# A nanobody at the surface of a RelE/ParE family toxin

The surface covered by the starting nanobody comprised a helical face of the target and the loops beside it. The target was a type II toxin-antitoxin system toxin of the RelE/ParE family from Planctomycetota, possibly a single domain of it. All structures and outcomes here were computed rather than measured, and real binding may differ.

Target sequence: MSLPVVLGPRAQADLRDAFTWYEQQQAGLGRRCLADIGVTFRHIGLFPQGYQQVEGDVRAAPTHRFPYRVYYRLLANEVYVLGVLPDRTDPRHHQRRLARD

Starting nanobody: QVQLVESGGGSVQAGGSLRLSCAASGNTSSIYVMGWFRQGPGKEREGVASISLIKGTTYYTDSVKGRFTISQDNAKNTIYLQMNSLKPEDTAMYFCAGIRASYDFSPVNPSYHYWGRGTQVTVSS

This is the structural model for those sequences.
Amino acid sequence: MSLPVVLGPRAQADLRDAFTWYEQQQAGLGRRCLADIGVTFRHIGLFPQGYQQVEGDVRAAPTHRFPYRVYYRLLANEVYVLGVLPDRTDPRHHQRRLARD
Amino acid sequence: QVQLVESGGGSVQAGGSLRLSCAASGNTSSIYVMGWFRQGPGKEREGVASISLIKGTTYYTDSVKGRFTISQDNAKNTIYLQMNSLKPEDTAMYFCAGIRASYDFSPVNPSYHYWGRGTQVTVSS
Repeated sequence: MSLPVVLGPRAQADLRDAFTWYEQQQAGLGRRCLADIGVTFRHIGLFPQGYQQVEGDVRAAPTHRFPYRVYYRLLANEVYVLGVLPDRTDPRHHQRRLARD
Repeated sequence: QVQLVESGGGSVQAGGSLRLSCAASGNTSSIYVMGWFRQGPGKEREGVASISLIKGTTYYTDSVKGRFTISQDNAKNTIYLQMNSLKPEDTAMYFCAGIRASYDFSPVNPSYHYWGRGTQVTVSS
């Protein structure tokens, strides 16, 4: 039923950055942040067409408790995650990283 | 362990309405997302609608936008699917699903997804 979710190298680095940032704020908070991102990955795998296309074939899915968005492409047999970035309204928002590396 | 129980299915003529309910019981505190899926005769199971139990944000597949509304009652651990302007192509077994929070990223691990038994919706022309 669920499509596999594959993380690109930029998305993997984004997860490490998110974990590190929140763990520095409070022990255990990085783990909670990653749990929230994980729910979003699983939701995308179950409902890959449910999130809005934001540019071309790229879709964005917001996390539920922490201020992140998951950017992904829907491919024939998988979901390919391009990046996991702070929400556009978050002061830490960086230029969106799409389709690089 | 989480159990999901659907109700409200039945038969209705085209143009009619039905309201599905899905009650969650058990260790529900870690369920972040619930939603509705359906499987029609000879078709693959497809997502219909989902809702974040945390933010209240809703998501719909295109074929039901404007006709179906998903909602939640947090006090009862229950979600609803209001189905209006029903069409014969909406005929399907409708399943409730839930997604549990965990730092494990694998979406195919069944311990992170909970499914109800389904409730049949039949729309006659």

Numbering is sequential along each chain, without an antibody scheme. Mutations are always the binder's, and target residues are identified as such. Each design was built on, and compared with, the best design so far.

## CDR3 and the helical face

The first design was K55F+R100H+F105A+S106V. Lys55 had hydrogen-bonded to the backbone of target Thr63, and the Arg100 backbone to target Arg42, which Ser106 grazed. Phe105 had rested against target Leu15, Leu34, Gly38 and Phe41. The combination came out far behind in the prediction. No reliable binding arrangement emerged, so the contacts could not explain why.

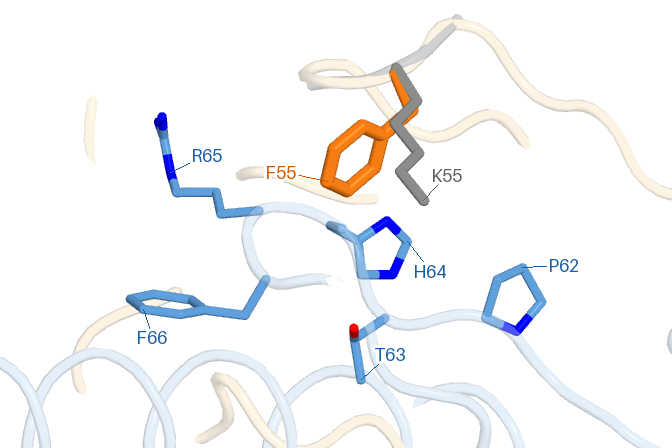
K55F laid onto the earlier pose near target Thr63 and His64, with the old side chain gray, the new one orange and target residues blue. In every panel, a dashed line is a polar contact in that particular model; the text follows the consensus of the predictions, so the two can differ.

K55R+F105A+V108N+H113I again altered Lys55 and Phe105, along with Val108, which had no stable contact, and His113, which lay against target Leu46. This design was superior by the score, and all four mutations were carried forward. Arg55 kept the Thr63 bond and reached target Pro62, Ala105 retained only target Leu34, and Asn108 bonded to the backbone of target Val5. Ile113, joined by Trp115, met target Leu46. The new bond and this nonpolar cluster may have outweighed the lost ring.

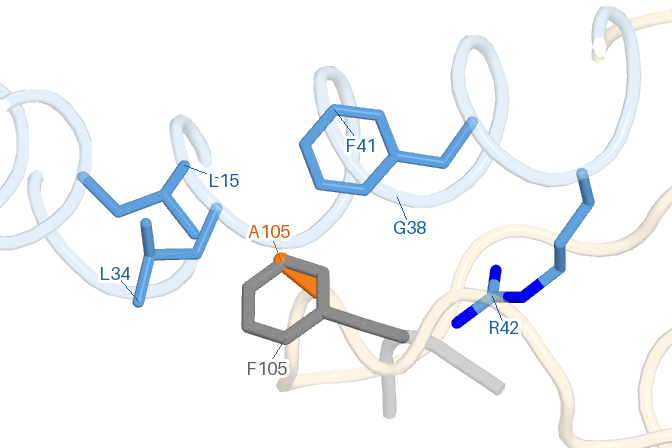
F105A beside target Leu15, Leu34 and Phe41.

In Y103E+P107V+Y112I, the original residues had touched target Arg31, target Val5 and Phe41, and target Arg42, respectively. The score was essentially unchanged. Val107 moved to target Leu7, Glu103 only brushed Arg31, and Ile112 had no lasting partner, suggesting that neither tyrosine was essential.

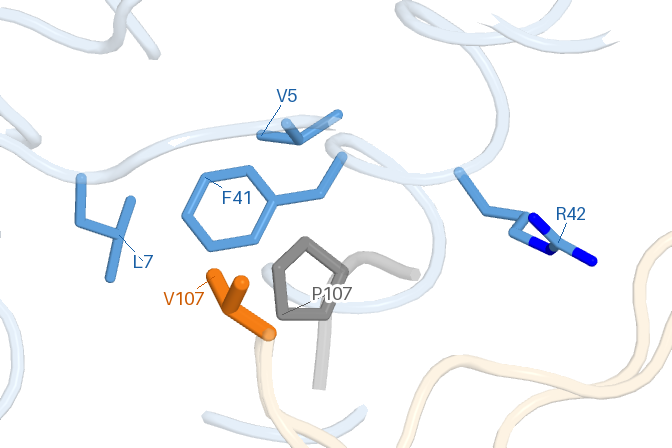
P107V near target Val5, Leu7 and Phe41.

Y32W+D104T+S106Y+N108Y replaced Tyr32, which contacted target Asp36, Val39 and His64 and hydrogen-bonded to target Arg65. It also altered Asp104 and Ser106, whose backbones bonded to target Arg42, and Asn108, the partner of target Val5. The set was computed to be unfavorable. The binder shifted and all these bonds disappeared, a loss that nonpolar contacts from the new tyrosines apparently did not repay.

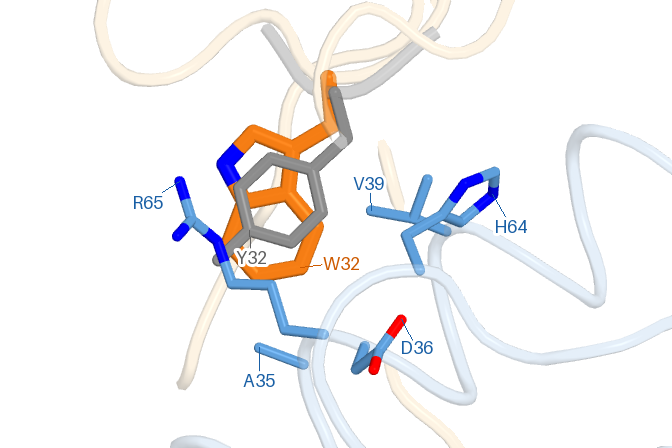
Y32W beside target Asp36, Val39 and Arg65.

## Around target His43 and Arg42

Before S50N+R100E+Y103H+Y112N, Ser50 had hydrogen-bonded to target His43 and touched target Phe47, Arg100 and Tyr112 had engaged target Arg42, and Tyr103 had met target Arg31. The design came out level in the prediction. Asn50, also small and polar, reproduced the serine's contacts. The Ser111 backbone picked up Arg42, perhaps offsetting bonds lost by residues 100, 106 and 108.

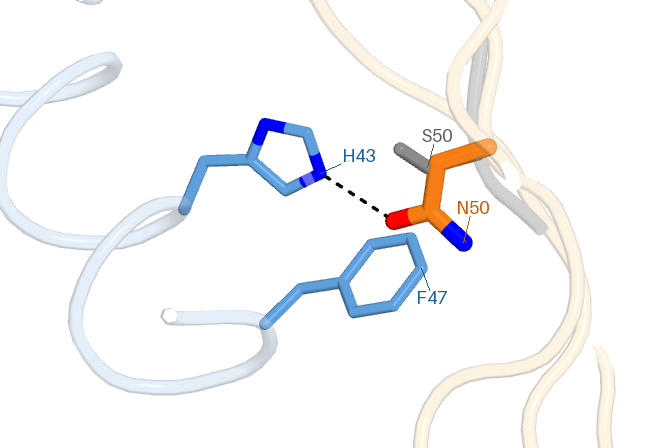
S50N next to target His43 and Phe47.

R55M+D104S+S106T+Y112F changed Arg55, bonded to target Thr63, and three residues that contacted target Arg42. The result was inferior by the score. In a shifted pose, Met55 touched target His64 and Arg97 but had no side-chain donor for Thr63, and the three CDR3 replacements lost the target. Weakening both loops together probably accounted for the decline.

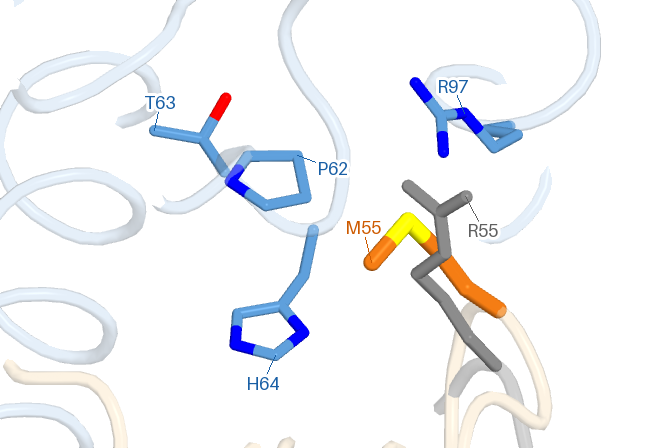
R55M near target Thr63, His64 and Arg97.

A101Y+N108F+Y112W enlarged Ala101, which had grazed target Ala35 and Val39, and the residues facing target Val5 and Arg42. The prediction placed it far behind. Tyr101 lay against target Ala35, Asp36 and Val39, Phe108 met target Leu15, and Trp112 found no stable contact. The added bulk may have displaced the binder, whose Tyr32 lost Asp36.

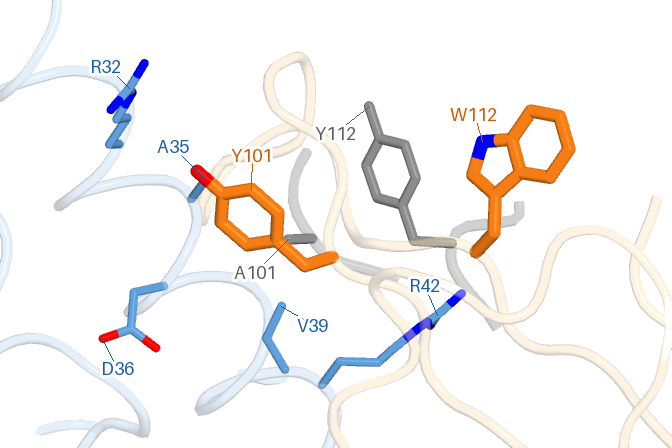
A101Y and Y112W with target Ala35, Asp36, Val39 and Arg42.

With S102N+Y103K+Y112G, the tyrosines at target Arg31 and Arg42 were exchanged along with Ser102, which had skimmed target Ala35 and Arg42. The computed effect was neutral. Asn102 and the Ser111 backbone bonded to Arg42 as Ser106 let go, suggesting that this flexible arginine could accept alternative partners.

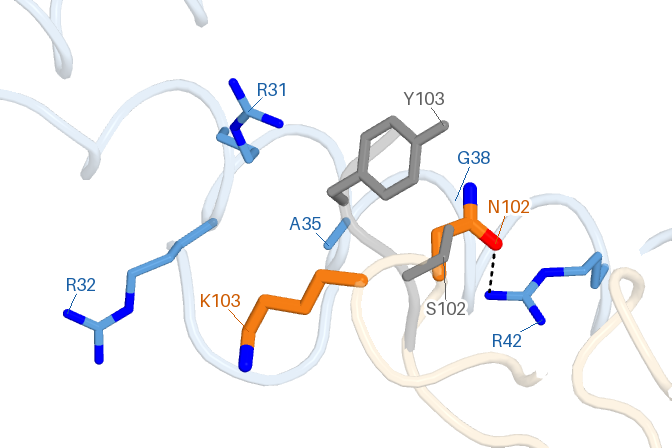
Y103K and S102N near target Arg31, Ala35 and Arg42.

## CDR2 and the target's His64–Arg65 loop

S50G+I54H+S102I+S106K altered the serine bonded to target His43, the isoleucine resting on target His64 and Arg65, and two serines near target Arg42. This combination was computed to be unfavorable. His54 bonded to Arg65 but left His64, while Tyr32 lost its own Arg65 bond. Gly50 could not bond to His43 and Lys106 lost Arg42, so the cost was probably shared.

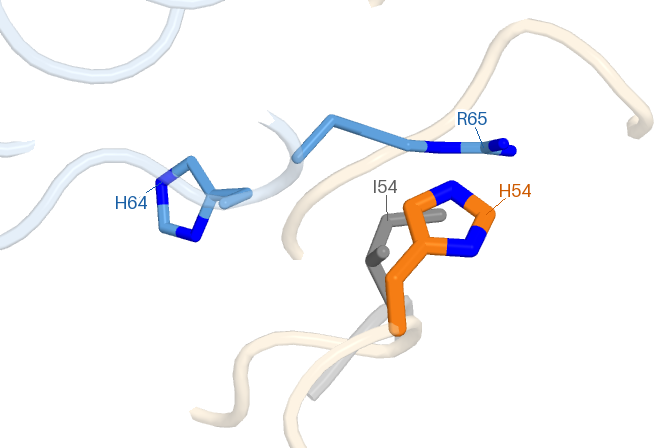
I54H beside target His64 and Arg65.

I54R+S106A+Y112D+I113A changed Ile54 again, together with two partners of target Arg42 and the isoleucine on target Leu46. It came out behind in the prediction. Arg54 placed a positive charge beside target Arg65, and Ala113 scarcely reached Leu46. Repulsion and reduced nonpolar contact were both plausible causes.

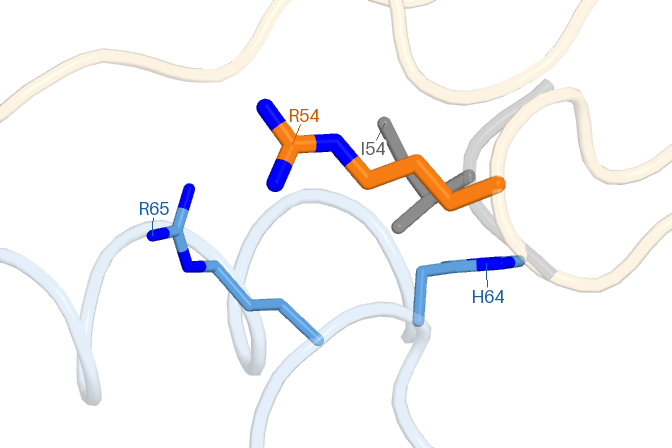
I54R with target His64 and Arg65.

In I54E+I99Y+N108V, changes to Ile54 and to the partner of target Val5 accompanied one at Ile99, which had nestled among target Val39, Arg42, His43 and Leu46. The design was far inferior by the score, and the complex could not be placed with confidence. Tyrosine may have overfilled that site, but no contacts were available to test this.

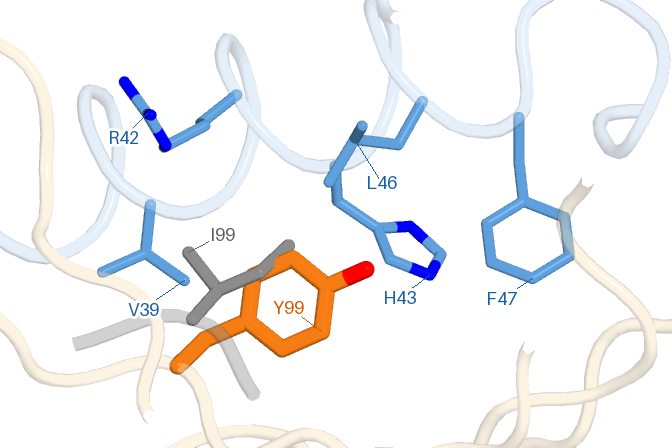
I99Y among target Val39, Arg42, His43 and Leu46.

S52A+I54L+Y103E+D104Y involved Ser52, hydrogen-bonded to target His64, its neighbor Ile54, and the residues at target Arg31 and Arg42. The prediction put it behind. Leu54 preserved the isoleucine's contacts, and Glu103 had been tolerated earlier. Suspicion therefore fell on Ala52, which lacked the bonding hydroxyl, and Tyr104, which lost Arg42.

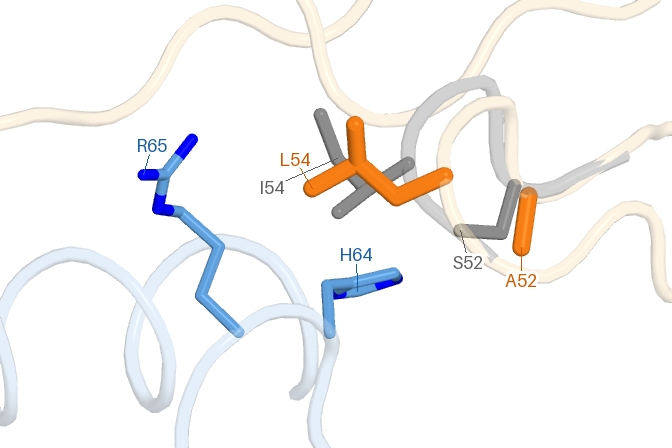
I54L and S52A beside target His64 and Arg65.

S52G+Y59N+Y103F+I113G revisited Ser52, Tyr103 and Ile113, and replaced Tyr59, which had lain against target His43 and Tyr51. It was computed to be strongly unfavorable. Asn59 touched target Gly50 and Tyr51, and Phe103 kept target Arg31. The glycines gave up the bond to target His64 and the contact with target Leu46, likely weakening two separate anchors.

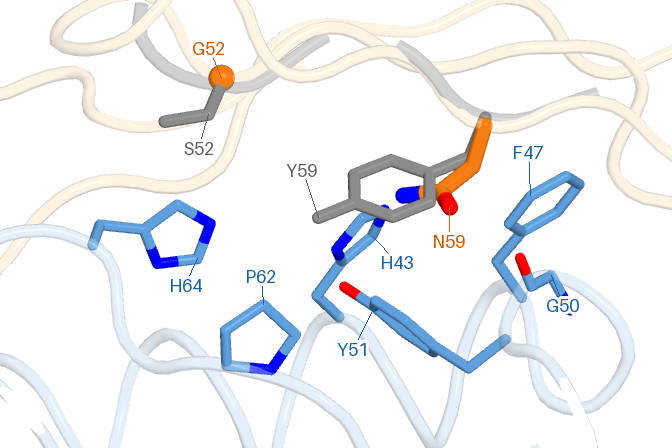
Y59N and S52G near target His43, Tyr51 and His64.

## CDR1 and the surrounding contacts

Y32E+S50Y+A101S replaced the tyrosine spanning target Asp36 to Arg65, the serine at target His43 and the alanine near target Ala35. By the score, it was markedly inferior. Glu32 formed a salt bridge with Arg65 but sat close to the similarly charged Asp36. Tyr50 bonded to both His43 and target Tyr51, yet Tyr59 lost His43. Repulsion and crowding may have outweighed the new bonds.

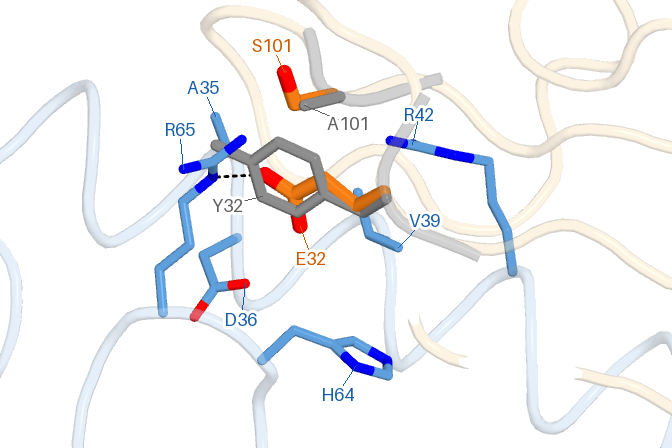
Y32E and A101S with target Ala35, Asp36 and Arg65.

Y32W+I54P+Y103W+P107L changed two partners of target His64 and Arg65, the tyrosine at target Arg31 and the proline on target Val5 and Phe41. This set came out behind in the prediction. Pro54 kept its contacts, while Trp103 and Leu107 moved to target Arg32 and Leu15. Trp32 again lost His64 and the Arg65 bond, a possible common cause, though CDR3 also lost bonds.

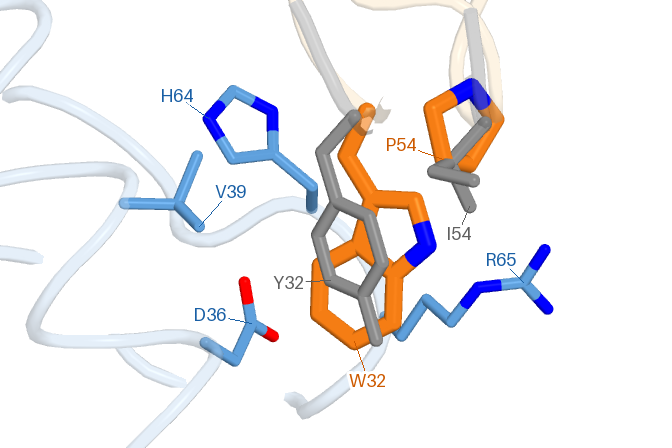
Y32W and I54P near target Asp36, His64 and Arg65.

Y32H+S106R+Y112S paired another change at Tyr32 with changes to two contacts of target Arg42. The score hardly moved. Arg106 and Ser112 largely released Arg42, but His32 kept all the tyrosine's neighbors and hydrogen-bonded to target Asp36. A compact polar ring seemed able to fill the role.

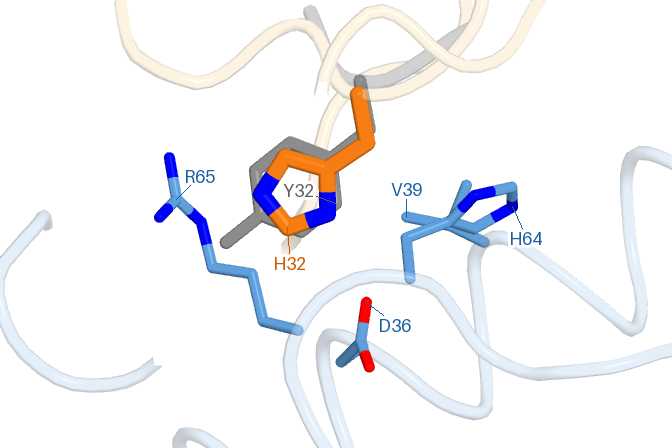
Y32H among target Asp36, Val39, His64 and Arg65.

R55K+Y59S+I113T altered the residues at target Thr63, target His43 and Tyr51, and target Leu46. It finished about even in the prediction. Lys55 kept the Thr63 bond, Thr113 still touched Leu46, and Ser59 bonded to the backbone of target Gly50, possibly compensating for the missing ring.

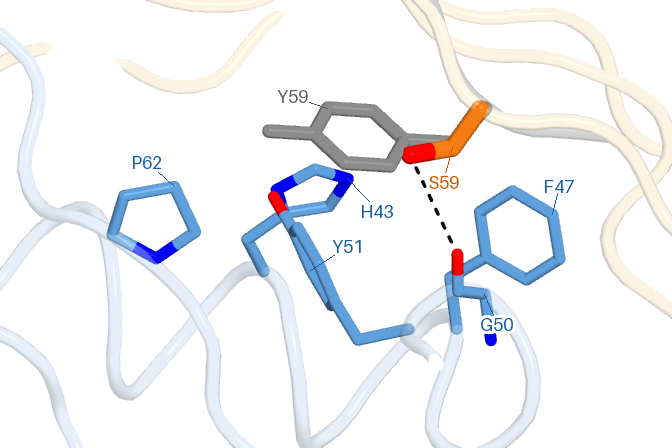
Y59S near target Gly50 and Tyr51.

S30N+S102G+N109S changed two residues without stable target contacts, and Ser102, which had only brushed target Ala35 and Arg42. The combination was computed to be favorable and became the best design so far. The new residues made no additional contacts, although Ala105 gained target Leu15. Glycine may have let CDR3 settle differently, but the contacts explained little and no mutation was isolated.

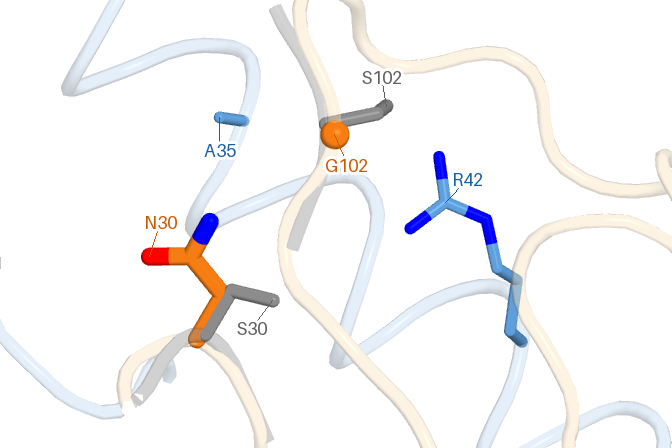
S102G and S30N, with target Ala35 and Arg42.

Y32R+R55Y+P107K+I113L replaced the partners of target Arg65, Thr63, Val5 and Phe41, and Leu46. The design came out far behind in the prediction. The pose shifted, with Arg32 near the positive Arg65, Tyr55 bonded to the backbone of target His64, and Lys107 disengaged, although Leu113 kept Leu46. Charge repulsion and the lost proline contacts probably contributed.

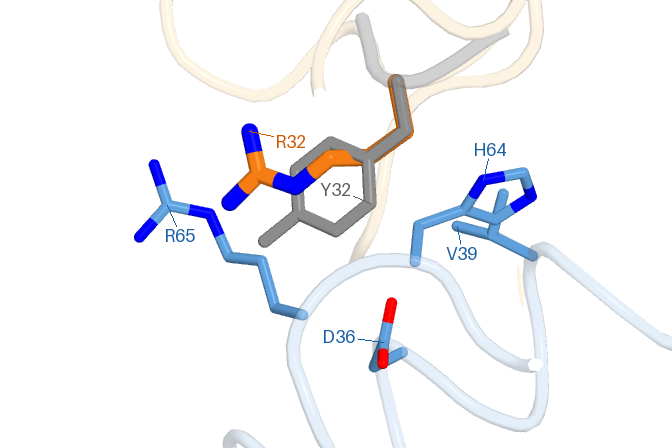
Y32R near target Asp36, Val39 and Arg65.

## What the target asks of a binder

The overall best design carried S30N+K55R+S102G+F105A+V108N+N109S+H113I. It was far superior to the start by the score, with a confidently predicted interface.

Final nanobody: QVQLVESGGGSVQAGGSLRLSCAASGNTSNIYVMGWFRQGPGKEREGVASISLIRGTTYYTDSVKGRFTISQDNAKNTIYLQMNSLKPEDTAMYFCAGIRAGYDASPNSPSYIYWGRGTQVTVSS

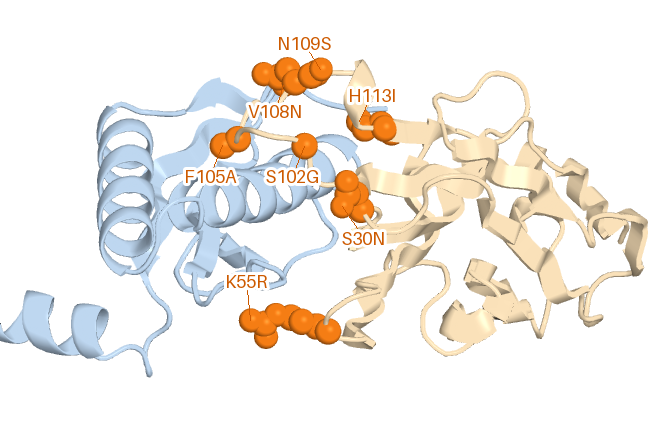
The final complex, with the target pale blue, the binder pale orange and side chains differing from the start as orange spheres.

Because mutations came in groups, the preferences at individual positions remained inferences. At the target's His64–Arg65 loop, the predictions favored tyrosine or histidine at binder position 32, serine at 52, isoleucine at 54, and arginine or lysine at 55 to bond to the Thr63 backbone. Target His43 suited a small polar residue at 50.

Along the helical face, they favored Ile99, a side chain at 113 able to reach target Leu46, and Asp104, which formed a salt bridge with target Arg42 in the final model. Ala105 and Pro107 covered the nonpolar patch around target Phe41, with Asn108 bonding to the Val5 backbone. Positions 59, 103, 106 and 112 tolerated very different side chains.

The predictions disfavored designs with a charge at 32, between target Asp36 and Arg65, or at 54. They also disfavored those with bulky rings at 50, 99, 101 or 108, or with side chains too short to make contact at 52 and 113.